Notes on an antibody against the chaperone DnaJ

The target is the molecular chaperone DnaJ from Betaproteobacteria, and the sequence shown may be one domain of it: MSQQTAQGYRVACPRCAGTGRVDRHANVRGGVCFACGGSGYRVQKTAPAAPARRFAVSACARRTGELVSPVFWLMAKTERAALTKARAQISKGTGYDPATVTVQPSN
The starting design is an antibody Fv, with heavy chain (HC) and light chain (LC) each numbered sequentially from its first residue: VH: EVQLVESGAEVVKPGASVKMSCKASGYTFTKYNMHWIKQTPGQGLEWIGAINPKKGKPSYTQKFKVKATLTSDKSSSTAYMQLSSLTSEDSAVYFCARFVLRINEMESYWGQGTSVTVSS VL: DIVMTQSPASLTVSLGQRATISCRASKSLGQIFFGQLHWYQQRPGQPPKLLIYLISTRQSGVPARFNGSGSGTDFTLNIHPVEEEDAATYYCQHDYDGIYTFGSGTKLEIK

Predicted structure:
Amino acid sequence: MSQQTAQGYRVACPRCAGTGRVDRHANVRGGVCFACGGSGYRVQKTAPAAPARRFAVSACARRTGELVSPVFWLMAKTERAALTKARAQISKGTGYDPATVTVQPSN
Amino acid sequence: EVQLVESGAEVVKPGASVKMSCKASGYTFTKYNMHWIKQTPGQGLEWIGAINPKKGKPSYTQKFKVKATLTSDKSSSTAYMQLSSLTSEDSAVYFCARFVLRINEMESYWGQGTSVTVSS
Amino acid sequence: DIVMTQSPASLTVSLGQRATISCRASKSLGQIFFGQLHWYQQRPGQPPKLLIYLISTRQSGVPARFNGSGSGTDFTLNIHPVEEEDAATYYCQHDYDGIYTFGSGTKLEIK
């Protein structure tokens, strides 16, 4: 949950998860989150990083050429990062051809 | 509708060779590998190998590398397996199979099996 | 290569009870190879039929009484409640590098 403003992007404060309060501060200043001062958000100049999401990784078997979809799943923030991770993983293991790796978001 | 129709039963002598066929229909023959599986009477399934019909390239387990020869004919949509130097240990039912290995599309299609009996 | 060992080799279960079939891989499937574990049912005189794929997903038309689970080296097929039509041999199957490995098989009989 981010909102673009004139000063940048409002993002949920990671310390309090957007609530403005933390339980361990309950006896101090009424439980106010010190990282955001109780607002529950902070402002940053760049768009917030997308949360990591699951990608299905597909590749062809080296020995037989057979497409396997999926070979495995991984977490990444972008498709490009997912592809890089997937190729690296496939290159470590035997069995699948790194040149045939594709990724797609998976729910 | 995908169908795999195998050739008929064979009774053969030790030391001979046998060649069986698997005719495919209902899909693009060159798009999928054709697999061959041995089933020994009273025992389990044993994967022999597969052929890529587009390239004509076979793959085998080490156990069957010498015993089996996989070929295919694109024009007739038919895969073949030849077994050589037959012994009683080769008496089995042999299946051809095609697999779809995709999430939301996992399927297996099997032939009816070819029975080979090696009699002394 | 990986050997898939099933237990028990045969199993007799009363109608309506639970059948539990185990499949063990000779080494871990945990690197990049998760999820390539499937279960087949073979009735006498028929070719095998895909029952469960990717450990736990039932194939279309498979009743909810069939449940797959597992991870690492240990996988399980549960059938509950068992019905007469479930009398068959069950195989786990794993694929890696386009190589298919079948388990040793478990024959289920209904008494």
Every structure, contact and binding outcome below was computed by a model, and none of it was measured in an experiment.

With the starting design as the parent, HC I103L, LC Q36I and LC D97H together lowered the predicted affinity for the target. In the parent, HC I103 (CDR-H3) paired backbone to backbone with target S69 and packed against target P70. LC Q36 (CDR-L1) hydrogen-bonded to the backbone of P70, and LC D97 (CDR-L3) to the backbone of target R62 and R63. None of the three new side chains could be placed with confidence. Both light-chain mutations gave up a side chain that had been hydrogen bonding, which may have contributed, but the three changes cannot be separated. The parent stayed.

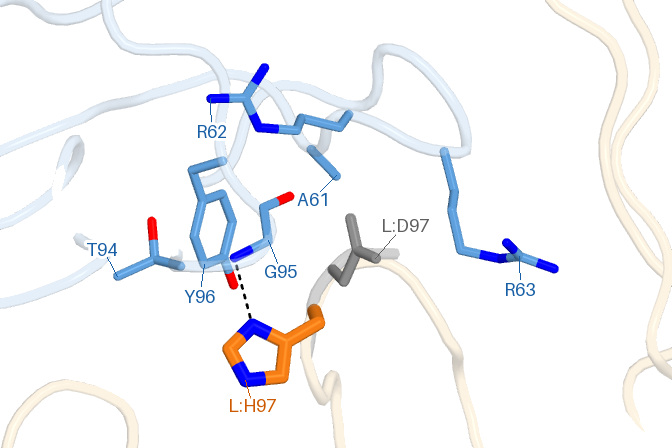
Close-up of LC D97H, with the old side chain in gray, the new one in orange and target residues A61, R62, R63, T94, G95 and Y96 in blue. Throughout, dashed lines are the polar contacts of just the one model drawn; the text counts only contacts that most of the models share.

When HC N104G, LC Q36N and LC R58L were applied together, contact with the target was predicted to persist at about the same strength. HC N104 (CDR-H3) and LC R58 (CDR-L2) had no steady target contact before, and neither did their replacements. LC N36 lost the hydrogen bond to the backbone of P70 and only grazed target V68, P70, V71 and Y96. Asparagine is shorter than glutamine but carries the same polar amide, which may be why the swap was tolerated in this company. The parent was kept.

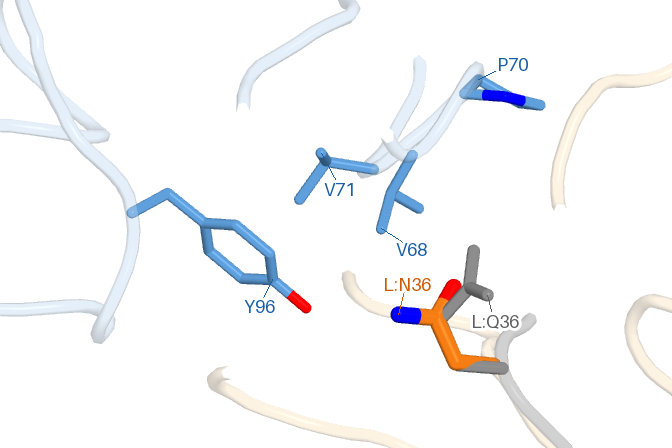
Close-up of LC Q36N, with target residues V68, P70, V71 and Y96.

The interface with the target after LC Y96N was predicted to be less stable. In the parent, LC Y96 (CDR-L3) hydrogen-bonded to the backbone of target T94 and packed against T94 and the target's own Y96. The model gave no dependable placement for the asparagine. Asparagine is polar but has no aromatic ring, so the likely loss was the broad packing surface. The parent did not change.

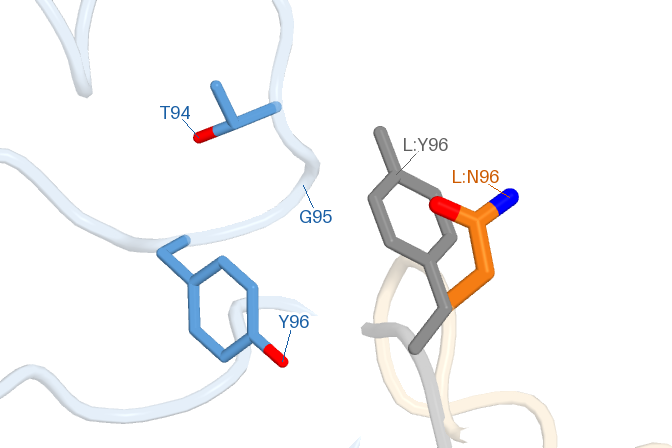
Close-up of LC Y96N, with target residues T94, G95 and Y96.

As far as binding the target goes, LC D97Y was predicted to be detrimental. LC D97 sits beside LC Y96 in CDR-L3, where its side chain hydrogen-bonded to the backbone of R62 and R63 and it packed against target G95. The tyrosine had no reliable modelled contacts. An acidic side chain suits a spot beside two arginines, and tyrosine brings bulk without that charge, which probably hurt. The parent stayed in place.

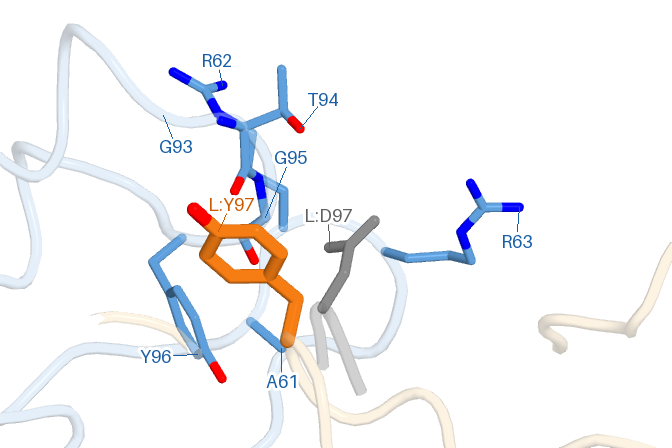
Close-up of LC D97Y laid onto the earlier design's pose, with target residues A61, R62, R63, G93, T94, G95 and Y96.

With the parent as the baseline, HC N33D, LC D95E and LC D97F together lowered the predicted affinity for the target. HC N33 (CDR-H1) had hydrogen-bonded to the backbone of target T64, LC D95 (CDR-L3) had only brushed target Y96, and LC D97 had made the contacts just described. None of the replacements was placed with confidence. Phenylalanine at LC 97 again removed the negative charge near the arginines, a plausible part of the loss, though the design cannot say how much each mutation cost. The parent was unchanged.

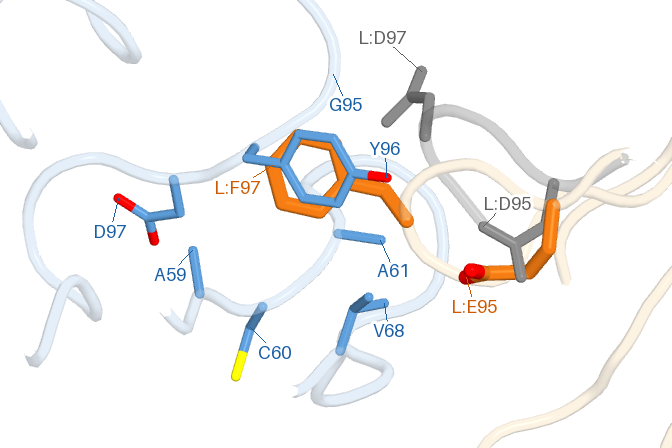
Close-up of LC D97F and LC D95E laid onto the earlier design's pose, with target residues A59, C60, A61, V68, G95, Y96 and D97.

When HC N33K was applied, contact with the target was predicted to weaken greatly. The parent's asparagine had hydrogen-bonded to the backbone of T64, and the model could not settle the lysine in its place. Target R62 and R63 lie just before T64 in the sequence, so a long, positively charged side chain may have been unwelcome there. The parent stayed.

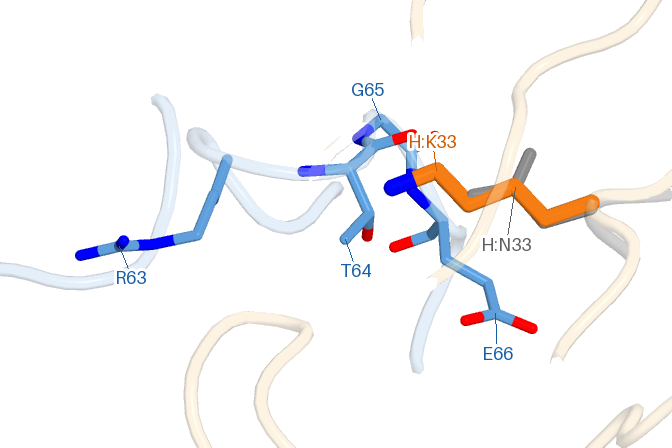
Close-up of HC N33K laid onto the earlier design's pose, with target residues R63, T64, G65 and E66.

The interface with the target after LC G98L was predicted to be less stable. LC G98 (CDR-L3) lies next to LC D97 and made only glancing contact with target A61 and T64. The leucine found no trustworthy position. Glycine has no side chain, so the simplest inference is that there was little room for added bulk. The parent was retained.

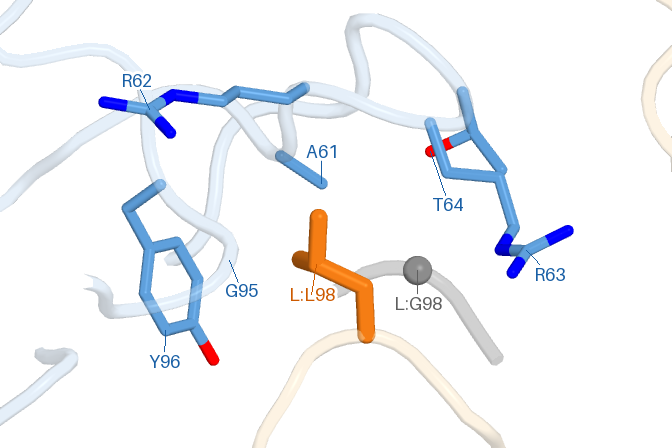
Close-up of LC G98L, with target residues A61, R62, R63, T64, G95 and Y96.

As far as binding the target goes, HC L101Q was predicted to be roughly neutral. HC L101 (CDR-H3) had packed against target V68 and paired backbone to backbone with S69. The glutamine packed against S69 instead. Elsewhere, HC R102 lost its packing on S69, while HC I103 gained packing on target A56 and LC Y96 gained a hydrogen bond to the backbone of G95. These gains and losses may have roughly cancelled. The parent was kept.

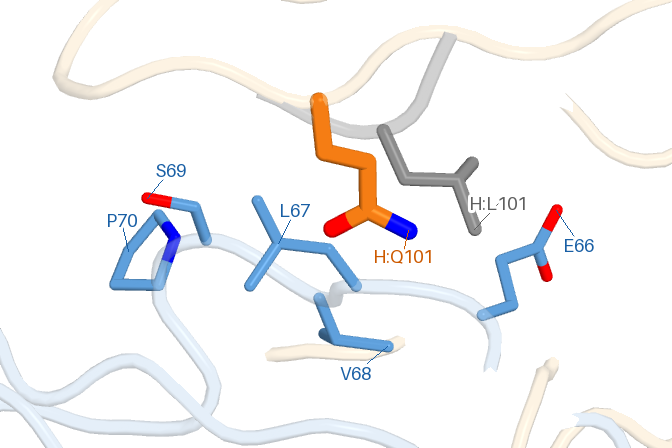
Close-up of HC L101Q, with target residues E66, L67, V68, S69 and P70.

With the parent as the baseline, LC G98Y greatly lowered the predicted affinity for the target. This is the same CDR-L3 glycine that had brushed A61 and T64, now replaced by a large aromatic residue with no confident placement. Tyrosine is bulkier still than leucine, and the result fits the idea that this position has little space. The parent did not change.

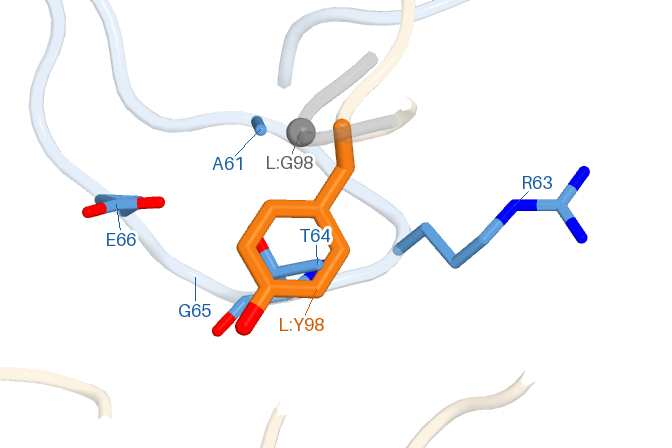
Close-up of LC G98Y laid onto the earlier design's pose, with target residues A61, R63, T64, G65 and E66.

When HC H35K was applied, contact with the target was predicted to weaken. HC H35 (CDR-H1) had hydrogen-bonded to target E66. A lysine opposite an acid looks sensible on paper, yet the model found no dependable contact for it. Charge alone evidently did not settle the matter, and the contacts do not explain why. The parent stayed.

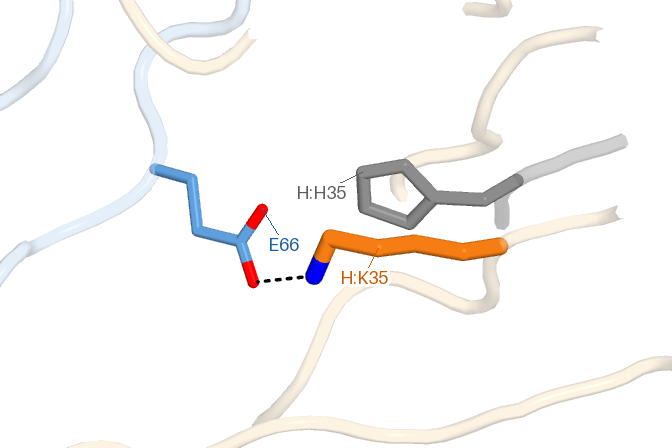
Close-up of HC H35K, with target residue E66.

The interface with the target after HC H35N was predicted to be less stable. At this same CDR-H1 position, the hydrogen bond to E66 was again not recovered with any confidence. Asparagine can hydrogen-bond, but it is smaller than histidine and may not have filled the role. The parent was retained.

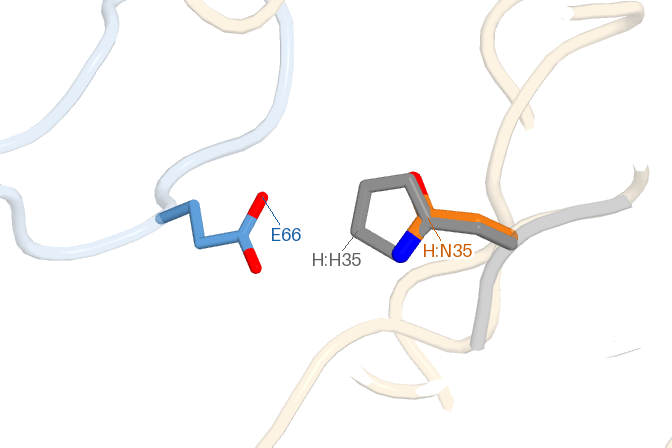
Close-up of HC H35N laid onto the earlier design's pose, with target residue E66.

As far as binding the target goes, HC N33F was predicted to be beneficial. The asparagine's hydrogen bond to the backbone of T64 gave way to packing by the phenylalanine against T64, G65 and E66. HC I103 gained packing on target Q104 and LC Y96 a hydrogen bond to the backbone of G95. In exchange, HC S59 (CDR-H2) lost its packing on R63, HC R102 its packing on S69, and HC I103 its backbone pairing with S69. The broad aromatic face probably outweighed those losses. This design became the new parent.

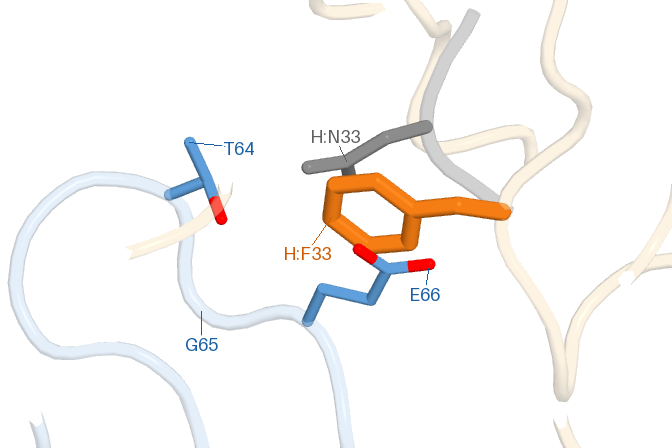
Close-up of HC N33F, with target residues T64, G65 and E66.

With this new parent as the baseline, HC R102S, LC F34P and LC I99L together raised the predicted affinity for the target. HC R102 had only grazed S69, and the serine grazed S69 and P70. LC F34 (CDR-L1) had packed against target V71, F72 and Q89, while the proline made no steady contact. LC I99 and its leucine replacement (CDR-L3) both packed against R63. LC I32 gained packing on Q89, and the backbone of LC D97 gained a hydrogen bond to R63. The contacts do not show which mutation helped, and one of them gave up packing. This design became the parent.

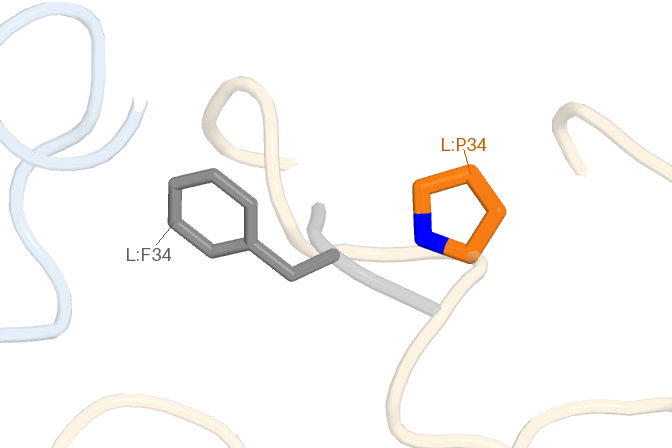
Close-up of LC F34P, with the old binder laid onto the new pose and no target residue close enough to be drawn.

When HC F33L was applied, contact with the target was predicted to weaken greatly. The parent's phenylalanine packed against T64, G65 and E66, and the leucine had no reliable placement there. Leucine is also hydrophobic, so the flat aromatic ring, more than greasiness alone, seems to be what mattered. The parent stayed.

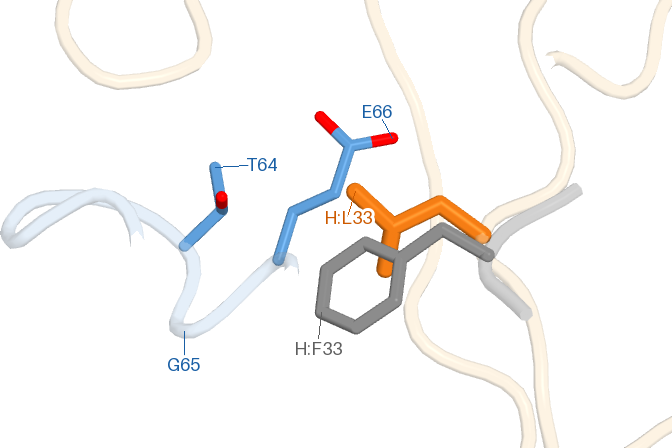
Close-up of HC F33L, with target residues T64, G65 and E66.

The interface with the target after LC Y96H was predicted to be about as stable as before. In this parent, LC Y96 packed against G95, while the histidine hydrogen-bonded to T94. Histidine keeps an aromatic ring and can hydrogen-bond, which may explain why it was tolerated where asparagine had not been. The parent was kept.

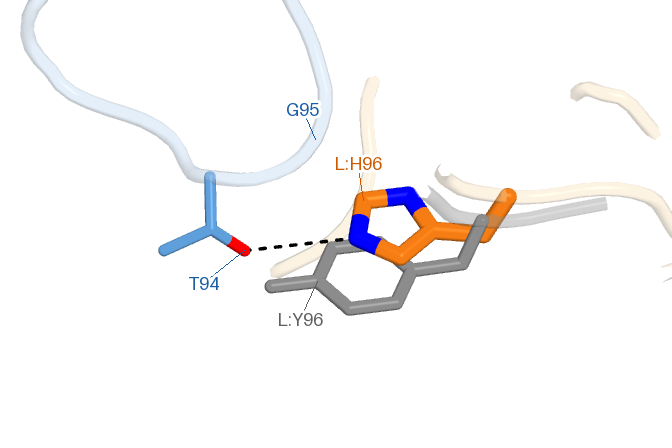
Close-up of LC Y96H, with target residues T94 and G95.

As far as binding the target goes, HC F33R was predicted to be strongly detrimental. The phenylalanine's packing on T64, G65 and E66 was replaced by a side chain the model could not place with confidence. Like lysine here before it, arginine brought a positive charge close to the target's own arginines and had no aromatic ring to offer. The parent did not change.

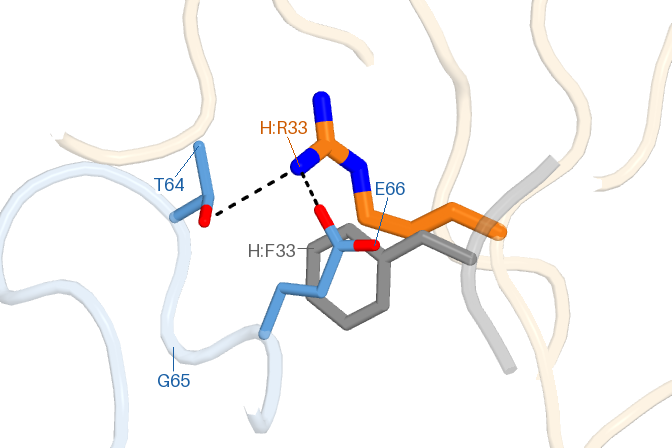
Close-up of HC F33R, with target residues T64, G65 and E66.

With the parent as the baseline, HC N104G raised the predicted affinity for the target. HC N104 had only brushed target W73, S106 and N107, whereas the backbone of the glycine hydrogen-bonded to S69. LC L54 (CDR-L2) gained packing on F72 and LC T57 (CDR-L2) a hydrogen bond to W73, while HC L101 lost its packing on S69 and LC I32 its packing on Q89. Losing the side chain may have let the loop sit closer. The same mutation had been part of a neutral trio on the starting design, so its benefit may depend on its surroundings. This design became the parent.

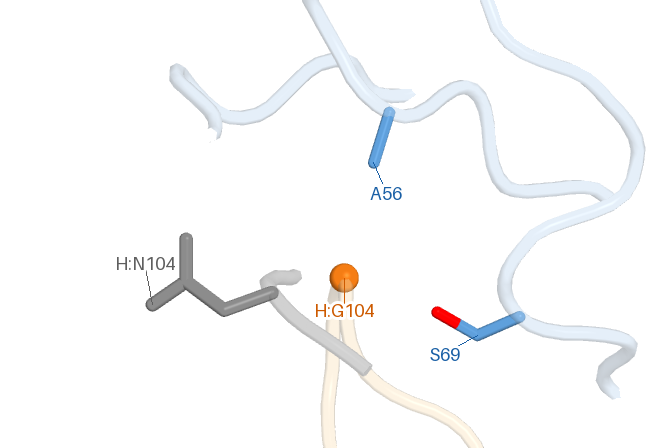
Close-up of HC N104G, with the old binder laid onto the new pose and target residues A56 and S69.

When HC V100I, HC I103L and LC T57Y were applied together, contact with the target was predicted to weaken. HC I100 (CDR-H3) did gain packing on V68 and S69, where the valine had only skimmed L67 and S69. HC L103, however, merely touched S69 and Q104, where the isoleucine had packed on Q104. LC Y57 still packed on W73 but lost the hydrogen bond to it. The HC G104 backbone bond to S69 also disappeared, as did LC L54 packing on F72 and LC Y96 packing on target Y96. The lost hydrogen bonds may have outweighed the added bulk, but no single mutation can be blamed. The parent stayed.

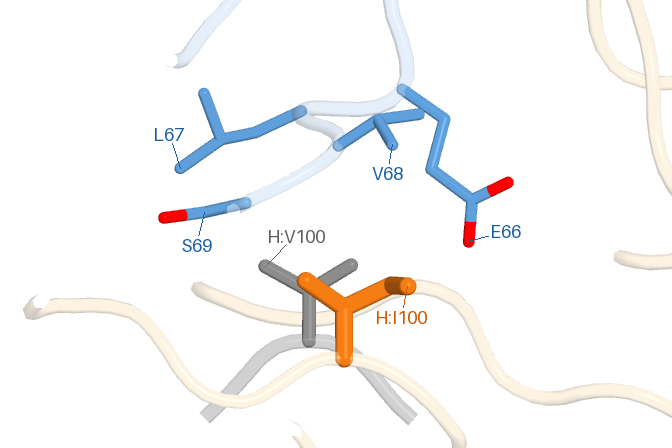
Close-up of HC V100I, with target residues E66, L67, V68 and S69.

The best design overall was therefore the one that gained HC N104G, which also carries HC N33F, HC R102S, LC F34P and LC I99L. It was predicted to bind far better than the start, with moderate confidence in its modelled interface: VH: EVQLVESGAEVVKPGASVKMSCKASGYTFTKYFMHWIKQTPGQGLEWIGAINPKKGKPSYTQKFKVKATLTSDKSSSTAYMQLSSLTSEDSAVYFCARFVLSIGEMESYWGQGTSVTVSS VL: DIVMTQSPASLTVSLGQRATISCRASKSLGQIFPGQLHWYQQRPGQPPKLLIYLISTRQSGVPARFNGSGSGTDFTLNIHPVEEEDAATYYCQHDYDGLYTFGSGTKLEIK

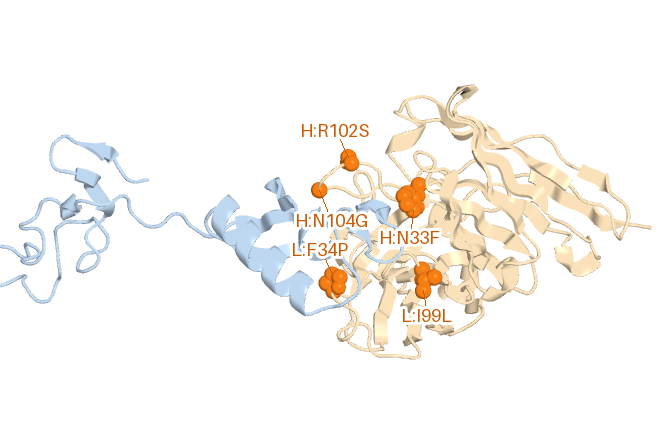
The whole final complex, with the target in pale blue, the binder in pale orange and the side chains that differ from the start as orange spheres.

Taken together, the predictions favor a binder that reads the target's R62 to P70 stretch with both chains. HC 33 favors phenylalanine, packed on T64, G65 and E66. Asparagine was workable, but leucine, lysine and arginine were each strongly disfavored. HC 35 favors histidine facing E66, since neither lysine nor asparagine replaced it. LC 96 favors an aromatic residue that can also hydrogen-bond near T94 and G95, so tyrosine or histidine, but not asparagine.

LC 97 favors aspartate beside R62 and R63. Tyrosine alone was worse, and histidine and phenylalanine appeared only in losing combinations. LC 98 favors glycine, and larger side chains there are best avoided. HC 104 favored glycine in the later parent, though not detectably in the starting one. HC 101 looks more forgiving, as leucine and glutamine came out about equal.

Other lessons are less certain. LC Q36 hydrogen-bonds to the backbone of P70 and V71 in the final model. Asparagine was tolerated there within a trio, while isoleucine was part of a losing one, so a polar side chain seems the safer choice. HC I103L appeared in two losing combinations and is suspect, not proven harmful. LC T57 both packs on and hydrogen-bonds to W73, and is probably worth keeping. HC R102S, LC F34P and LC I99L helped as a group, with no way to divide the credit. Finally, LC Y53 and LC L54 pack against the hydrophobic patch that includes P70 and W73, and LC Y100 hydrogen-bonds to E66. None of these three was varied, so their importance is inferred from contacts alone.